User: The target is the head-to-tail stopper from Bclasvirinae: MKWHRGDQDSQYRAGAYTVERGPVTGPAWRALGPCVATAGHTTKASAQHAAFEAILARVGDPFRADVVVGDVVEYAGMRATITMATTTGDGTPLFCLRTTRGKRHCLLRSEFRLVVP
The starting minibinder is: MKTIEELVEEMVEIGEELERYIESGDREKLIRALLKALAIMLEVDEEGFDDRSEEFEKALEKLYAFLRAFGIEIENN

Structure prediction before any mutation:
């Protein structure tokens, strides 16, 4: 799982996950994202591990797990990031992604797999 | 990056595909054409394009109408 510095001080991102310093009153870290919302971690690494456990559980069903904007996926052998999620009026989920080369694809859920960022 | 002329040609073709697949009832091809329309609408929103012809605007509005008709919203939230 590859973490990058986020837009704010003491904030890190990996796909749809954020690890950042928590409340002003103490040096605590929180982990936020799909299937994780934990706080009070004494270390950044502890918060990052919570996010890692969440994504591991989700990739157990990689073609069917719910995905959100920011999730990292694999399509046609390439890594990509989900940029839009929507649904037709009759309930068909549609997704758009952007590959690391910058190319846009709009696809059905079954056409890509969720991966660990 | 696609040119304005290439986009107009693509938008017109997608509009014709949508009409064809609505008439035939081919849901799989209809969904595929809607995905193509969504991709182009997002490209245009991102790039903006300053010198849009009347043909460009007409084709774009037609695709937008199709997306709306099938409940697909493109929002700037």
């Amino acid at each position: 799982m590859k973490w990058h510095r986020g837009d704010q001080d003491s904030q890190y991102r990996a796909g749809a996950y954020t690890v950042e310093r928590g409340p002003v009153t103490g040096p605590a870290w929180r982990a936020l994202g799909p299937c994780v919302a934990t706080a009070g971690h004494t270390t950044k690494a502890s918060a990052q591990h919570a996010a890692f456990e969440a994504i591991l559980a989700r990739v157990g069903d990689p073609f069917r797990a719910d995905v959100v904007v920011g999730d990292v996926v694999e399509y046609a052998g390439m890594r990509a990031t989900i940029t839009m999620a929507t649904t037709t009026g009759d309930g068909t989920p549609l997704f758009c992604l952007r590959t690391t080369r910058g190319k846009r694809h709009c696809l059905l859920r079954s056409e890509f797999r969720l991966v660990v960022p | 990056m696609k040119t304005i002329e290439e986009l107009v040609e693509e938008m017109v073709e997608i509009g014709e595909e949508l009409e064809r697949y609505i008439e035939s009832g081919d849901r799989e091809k209809l969904i595929r054409a809607l995905l193509k329309a969504l991709a182009i609408m997002l490209e245009v929103d991102e790039e903006g394009f300053d010198d849009r012809s009347e043909e460009f605007e007409k084709a774009l509005e037609k695709l937008y109408a199709f997306l709306r008709a099938f409940g697909i919203e493109i929002e700037n939230n």
Where do they meet?

Expert: The binder's second helix lies across target Met84, Leu94, Cys96 and Cys106, a largely nonpolar patch bordered by charged Asp90, Arg98, Arg104 and Glu111. Its third helix and following loop reach target Thr88 and Gly89. Every structure and outcome here is a computed view of the interface, not a laboratory measurement. Edits are to the binder, and each mutant is compared with the parent sequence, the best design so far.

User: Binder Leu38 rests against target Met84, Cys96 and Cys106, while Glu43 and Glu73 only graze the target. Would p.Leu38Trp, p.Glu43Lys and p.Glu73Phe make a stronger or weaker candidate?

Expert: Much weaker, the prediction suggests, with no reliable placement. Tryptophan may crowd the patch, and lysine may repel target Arg104.

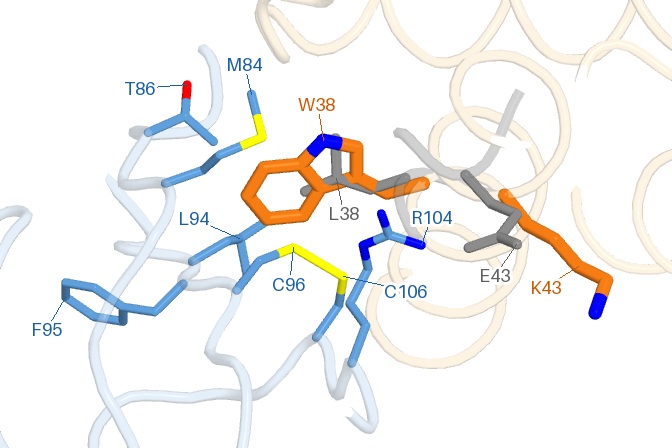
Edits p.Leu38Trp and p.Glu43Lys, with old side chains gray, new ones orange, and target residues including Met84, Cys96 and Arg104 blue. These views use one predicted model apiece and draw its polar contacts as dashes; the text follows the consensus of the predictions, so the two can differ.

User: Binder Leu35 and Leu38 cover the nonpolar patch, and Glu46 pairs with target Arg98 and Arg104. With p.Leu35Gln, p.Leu38Gln and p.Glu46Gln, would the grip change?

Expert: Its predicted grip loosens sharply, leaving the pose uncertain. Glutamines probably make the patch costly to bury while removing a useful charge.

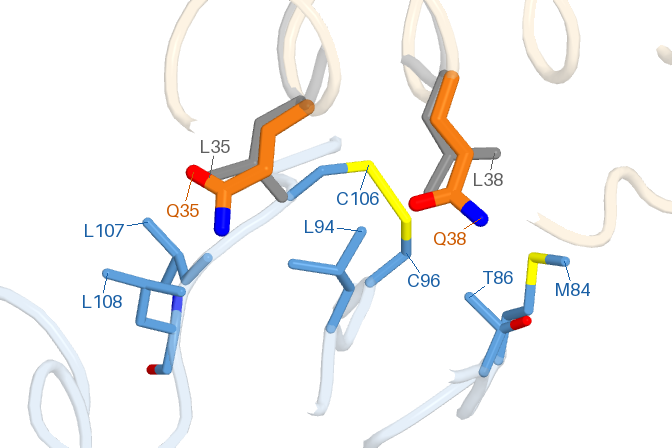
Edits p.Leu35Gln and p.Leu38Gln, overlaid on the parent pose beside target Leu94, Cys96 and Cys106.

User: Binder Arg32 pairs with target Glu111, Leu42 contacts target Met84, Cys96 and Arg104, and Phe70 shares a backbone hydrogen bond with target Gly89. What's the effect of p.Arg32Asn, p.Leu42Val and p.Phe70Val?

Expert: Strongly negative, as modelled. No dependable complex emerges. Asparagine cannot keep the salt bridge, and valine may be too short to replace Leu42.

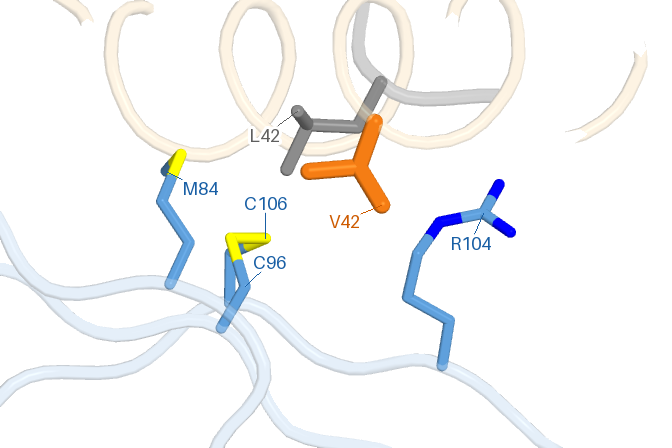
Edit p.Leu42Val near target Met84, Cys96 and Arg104.

User: Along that helix with Leu42, binder Ala39 touches target Cys106 and Glu43 brushes target Arg104. After p.Ala39Asn, p.Leu42Pro and p.Glu43Ile, does it bind more or less avidly?

Expert: Far less avidly, by prediction, and its position is unresolved. Proline plausibly disrupts the helix, though the other edits may contribute.

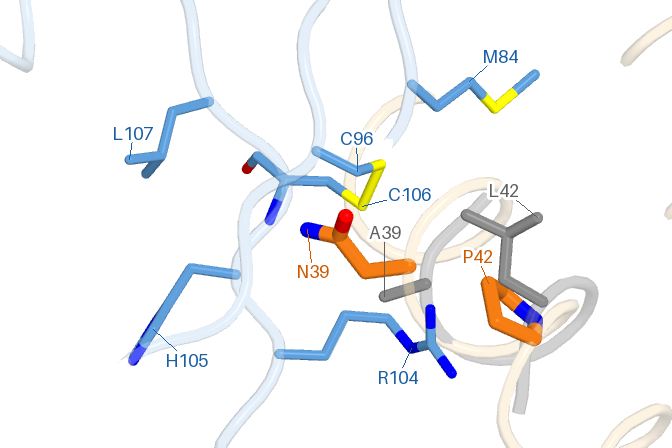
Edits p.Leu42Pro and p.Ala39Asn, overlaid on the parent pose near target Cys96, Arg104 and Cys106.

User: Would p.Ala39Met, p.Glu43Asp and p.Phe70Leu, at positions meeting target Cys106, Arg104 and Gly89 respectively, give a stronger or weaker candidate?

Expert: Weaker, according to the prediction. Yet Met39 reaches target Arg104 and Cys106, Asp43 and the Leu42 backbone bond to that arginine, and Leu70 keeps its backbone bond. Binder Ile72 loses target Leu94, which might outweigh those gains.

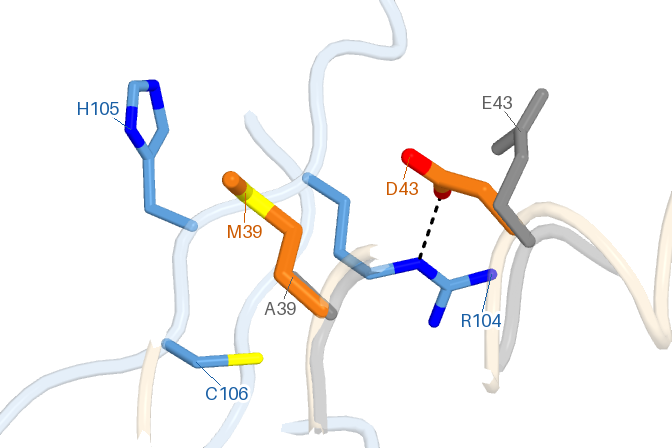
Edits p.Ala39Met and p.Glu43Asp beside target Arg104, His105 and Cys106.

User: Binder Glu43 and Ile74 skim target Arg104 and Met84 respectively, while Phe70 bonds to target Gly89. Would p.Glu43Trp, p.Phe70Thr and p.Ile74Leu tighten or loosen the grip?

Expert: It is expected to loosen greatly. Trp43 settles against target Arg104 and Leu42 loses that contact, suggesting competition. Thr70 retains the backbone bond, Leu74 has no lasting contact, and Ile72 gains target Thr86. These shifts hardly explain so large a drop.

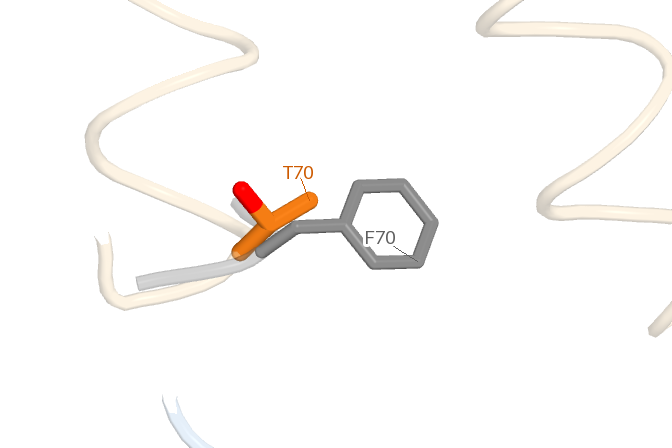
Edit p.Phe70Thr, with no target residue close enough to draw.

User: Binder Leu35 nestles among target Leu94, Cys106 and Leu107, and Phe70 meets target Gly89. What's the effect of p.Leu35Val with p.Phe70Arg?

Expert: Very negative in the prediction, with no trustworthy arrangement. Valine is shorter and less suited to helices, so it may underfill the patch, but arginine's share is unknown.

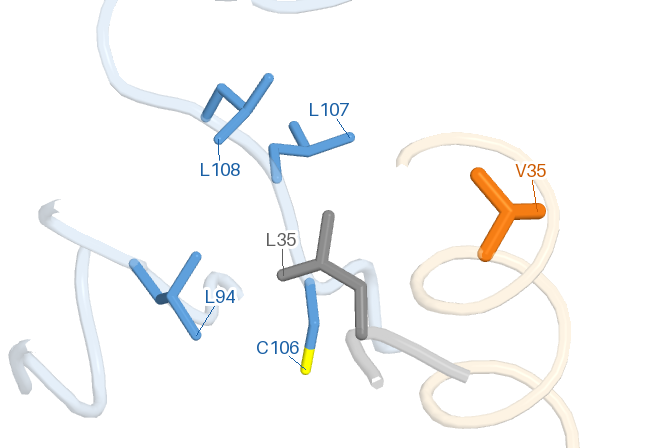
Edit p.Leu35Val, overlaid on the parent pose by target Leu94, Cys106 and Leu107.

User: Binder Arg27 bonds to target Asp90 and Thr92, Leu38 covers the cysteines, and Ile74 grazes target Met84. After p.Arg27Ile, p.Leu38Phe and p.Ile74Leu, is binding more or less avid?

Expert: Much less avid, as computed, and the contacts cannot be assigned. Losing a salt bridge while forcing a ring into the patch could explain it.

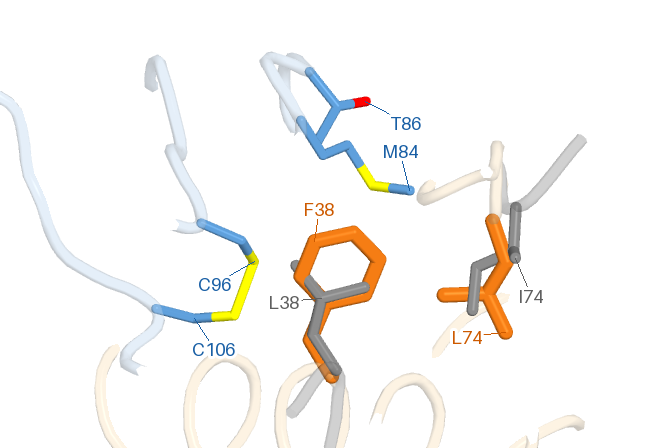
Edits p.Leu38Phe and p.Ile74Leu near target Met84, Cys96 and Cys106.

User: Binder Arg32 pairs with target Glu111, and Ala39 sits against target Cys106. Would p.Arg32Ala with p.Ala39Ile be stronger or weaker?

Expert: Far weaker is the prediction, without a settled pose. Alanine gives up the charge pair, and isoleucine may be too bulky at position 39.

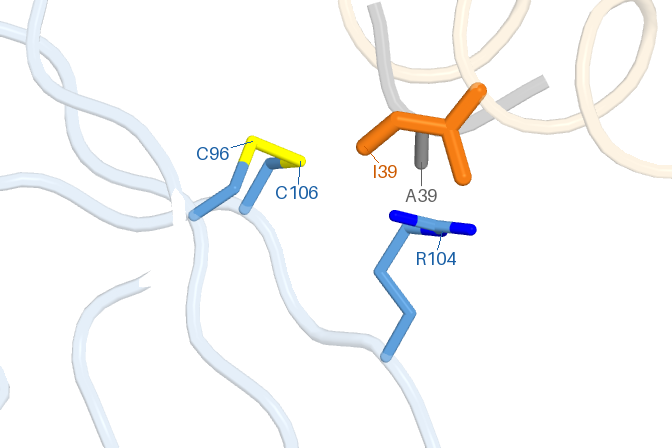
Edit p.Ala39Ile, overlaid on the parent pose near target Cys96, Arg104 and Cys106.

User: Binder Arg27 holds target Asp90 and Thr92, while Phe70 and Gly71 adjoin target Gly89. What happens to the grip with p.Arg27Phe, p.Phe70Leu and p.Gly71Phe?

Expert: The modelled grip slackens severely, and docking becomes uncertain. Besides removing a salt bridge, this mutant may strain a turn that relies on glycine's flexibility.

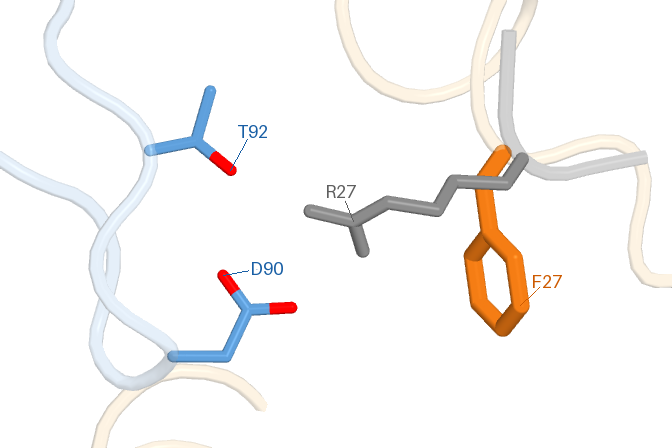
Edit p.Arg27Phe, overlaid on the parent pose beside target Asp90 and Thr92.

User: Binder Arg32 and Glu46 form salt bridges at the patch's rim, and Ile72 leans on target Thr88 and Leu94. What's the effect of p.Arg32His, p.Glu46Asn and p.Ile72Leu?

Expert: Heavily negative, by prediction, with no clear binding mode. Losing charge pairing on both flanks may matter more than reshaping residue 72.

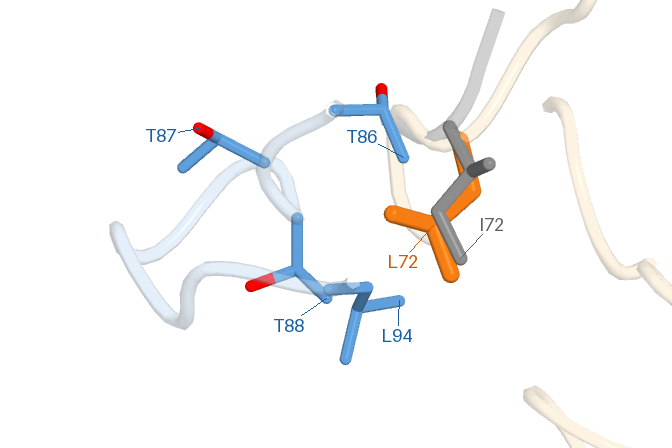
Edit p.Ile72Leu, overlaid on the parent pose near target Thr88 and Leu94.

User: Binder Ala39 touches target Cys106, Glu46 pairs with target Arg98 and Arg104, and Asn76 has no regular partner. After p.Ala39Thr, p.Glu46Asp and p.Asn76Glu, does it bind more or less avidly?

Expert: More avidly, the prediction suggests, so this becomes the parent sequence. Thr39 contacts target Arg104 and hydrogen bonds to the target's Cys106 backbone. Asp46 keeps both salt bridges, and Glu76 bonds to target Thr83 and Arg104, although Leu38 loses target Met84. A better polar fit around the arginine may be responsible, but no single edit can take credit.

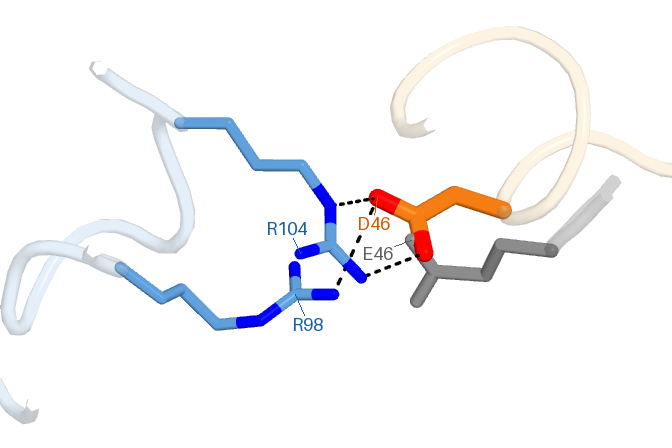
Edit p.Glu46Asp beside target Arg98 and Arg104.

User: Binder Ile31 now skims target Thr88, Thr92, Leu94 and Leu108, Ile72 contacts target Thr88 and Leu94, and Glu73 makes a backbone bond with target Thr86. Would p.Ile31Val, p.Ile72Met and p.Glu73Gln be stronger or weaker?

Expert: Much weaker, as modelled. Met72 and Gln73 preserve those contacts, while Val31 brushes only the two leucines. The contacts leave the size of this loss unexplained.

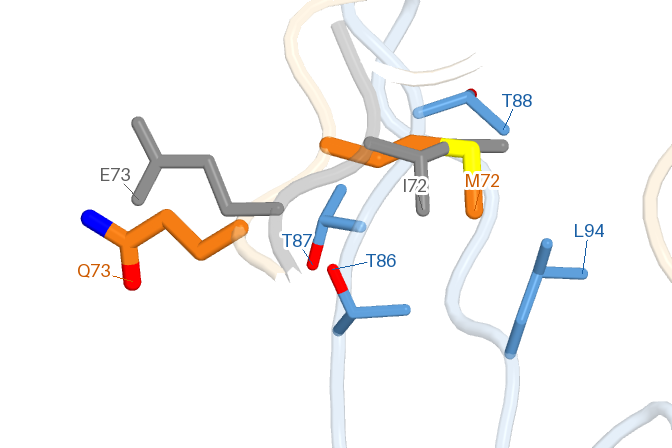
Edits p.Ile72Met and p.Glu73Gln near target Thr86, Thr88 and Leu94.

User: Binder Leu38 covers the cysteines, Glu75 grazes target Met84, and Glu76 engages target Thr83 and Arg104. Would p.Leu38Arg, p.Glu75Ala and p.Glu76Asp alter the grip?

Expert: Yes, it is predicted to loosen drastically, with no convincing pose. Burying arginine's charge in the nonpolar patch is the likeliest problem.

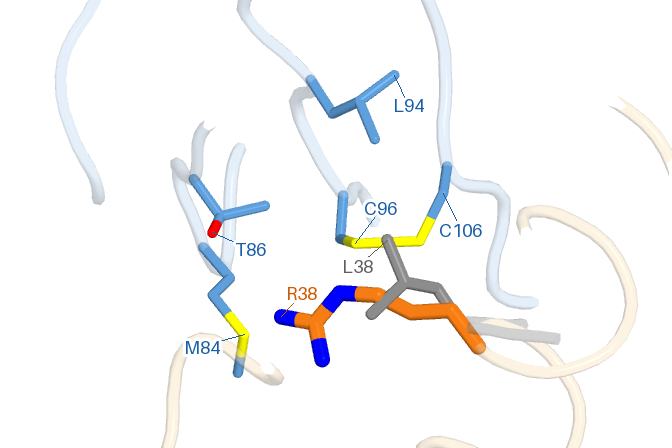
Edit p.Leu38Arg near target Leu94, Cys96 and Cys106.

User: In the binder's third helix, Phe56 has no consistent target contact, and Phe70 bonds to target Gly89. What's the effect of p.Phe56Leu with p.Phe70Glu?

Expert: Positive, by prediction, and both edits join the parent sequence. Glu70 keeps the backbone bond and Leu56 stays off the interface. Ile72 gains target Thr86, while Arg27 loses its bond to target Thr92. The helix may settle differently, but the contacts offer no clear cause.

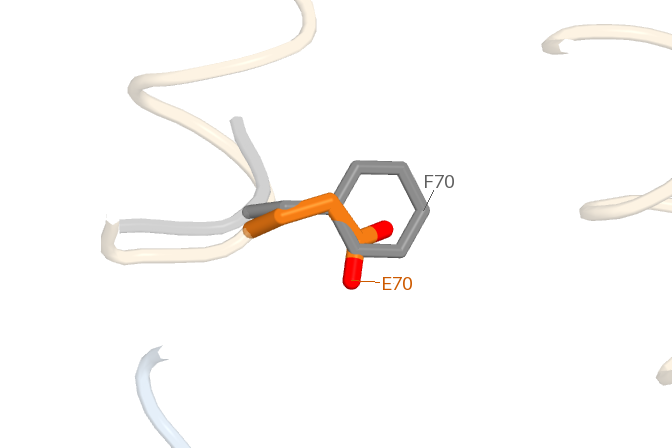
Edit p.Phe70Glu, with no target residue near enough to show.

User: Binder Arg27 pairs with target Asp90, and Asp46 with target Arg98 and Arg104. After p.Arg27Lys and p.Asp46Glu, is binding more or less avid?

Expert: Far less avid in the prediction, although all those salt bridges survive. The pairings don't explain it; side-chain reach and geometry may matter beyond charge.

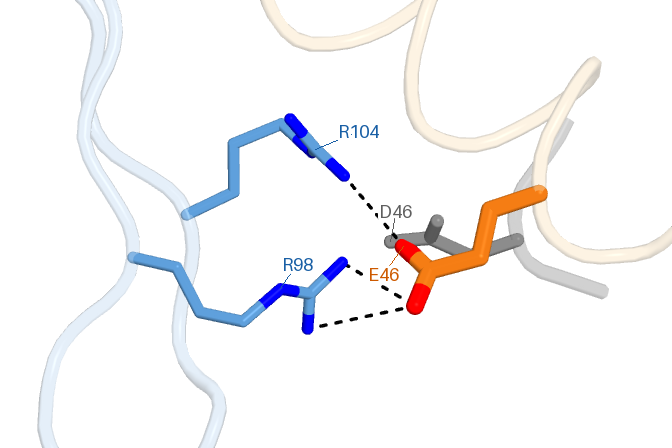
Edit p.Asp46Glu beside target Arg98 and Arg104.

User: Binder Arg27 meets target Asp90, Glu70 meets target Gly89, and Glu76 now only brushes target Thr83 and Met84. Would p.Arg27Lys, p.Glu70Phe and p.Glu76Asp be stronger or weaker?

Expert: Much weaker, as computed. Lys27 and Asp76 lack stable partners, and Ile72 loses target Thr86, though Phe70 keeps the backbone bond. Both Lys27 mutants fare poorly, hinting that arginine fits better, but neither isolates that edit.

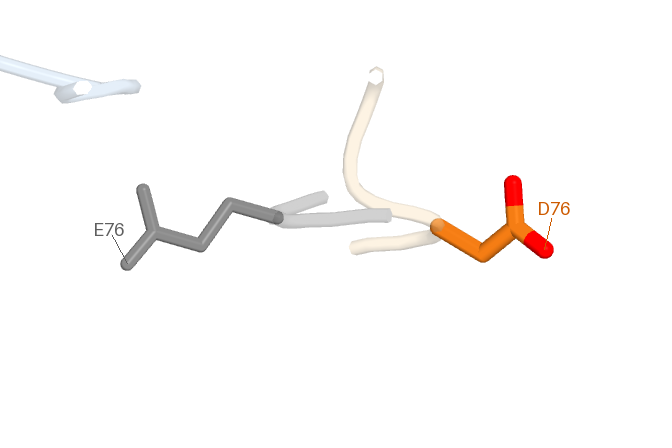
Edit p.Glu76Asp, with the parent binder overlaid on the new pose and no target residue close enough to draw.

User: Binder Leu38 lies against target Cys96 and Cys106, while Asp45 has no persistent target contact. Would p.Leu38Met with p.Asp45Lys change the grip?

Expert: No, the expected grip stays about the same, and the parent sequence stands. Met38 adds target Leu94, but Lys45 puts positive charge near target Arg104, and Ile72 and Glu73 lose target Thr86. Flexible, nonpolar methionine seems tolerated, and gains and losses may cancel.

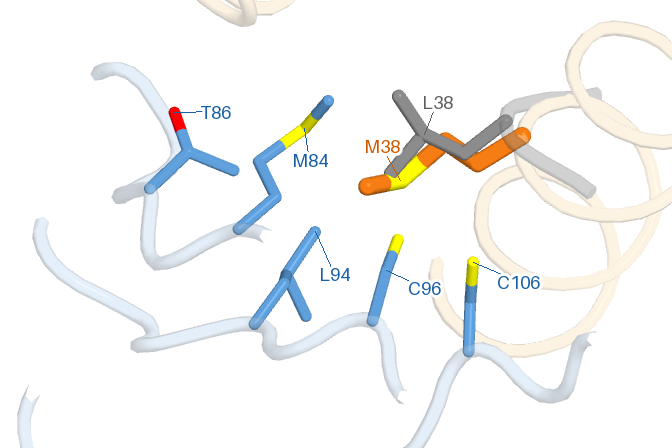
Edit p.Leu38Met near target Leu94, Cys96 and Cys106.

User: Which design comes out best overall?

Expert: The one carrying p.Ala39Thr, p.Glu46Asp, p.Phe56Leu, p.Phe70Glu and p.Asn76Glu, predicted to bind far better than the start: MKTIEELVEEMVEIGEELERYIESGDREKLIRALLKALTIMLEVDDEGFDDRSEELEKALEKLYAFLRAEGIEIEEN

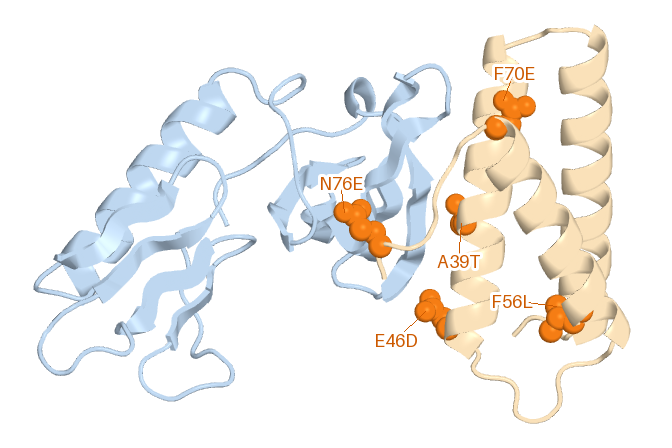
The final complex, with the target pale blue, the binder pale orange, and side chains that differ from the start as orange spheres.

User: What does this target want from a binder?

Expert: The predictions favor a nonpolar helix face, with binder Leu35, Leu38 and Leu42 covering the patch around target Leu94, Cys96 and Cys106, and a small residue such as threonine at 39. Around it they favor complementary charges: Arg27 for target Asp90, Arg32 for target Glu111, and Asp46 for target Arg98 and Arg104. Binder Ile31, Ile72 and Ile74 extend the packing. Positions 70 and 73 make backbone hydrogen bonds, so their side-chain needs are less clear.

The predictions disfavor polar, charged or aromatic replacements for Leu38, shortening the other central leucines, proline in that helix, and removing the rim's charges. Because every mutant combines edits, these preferences remain inferences, and even conservative swaps that preserve contacts can sharply weaken predicted binding.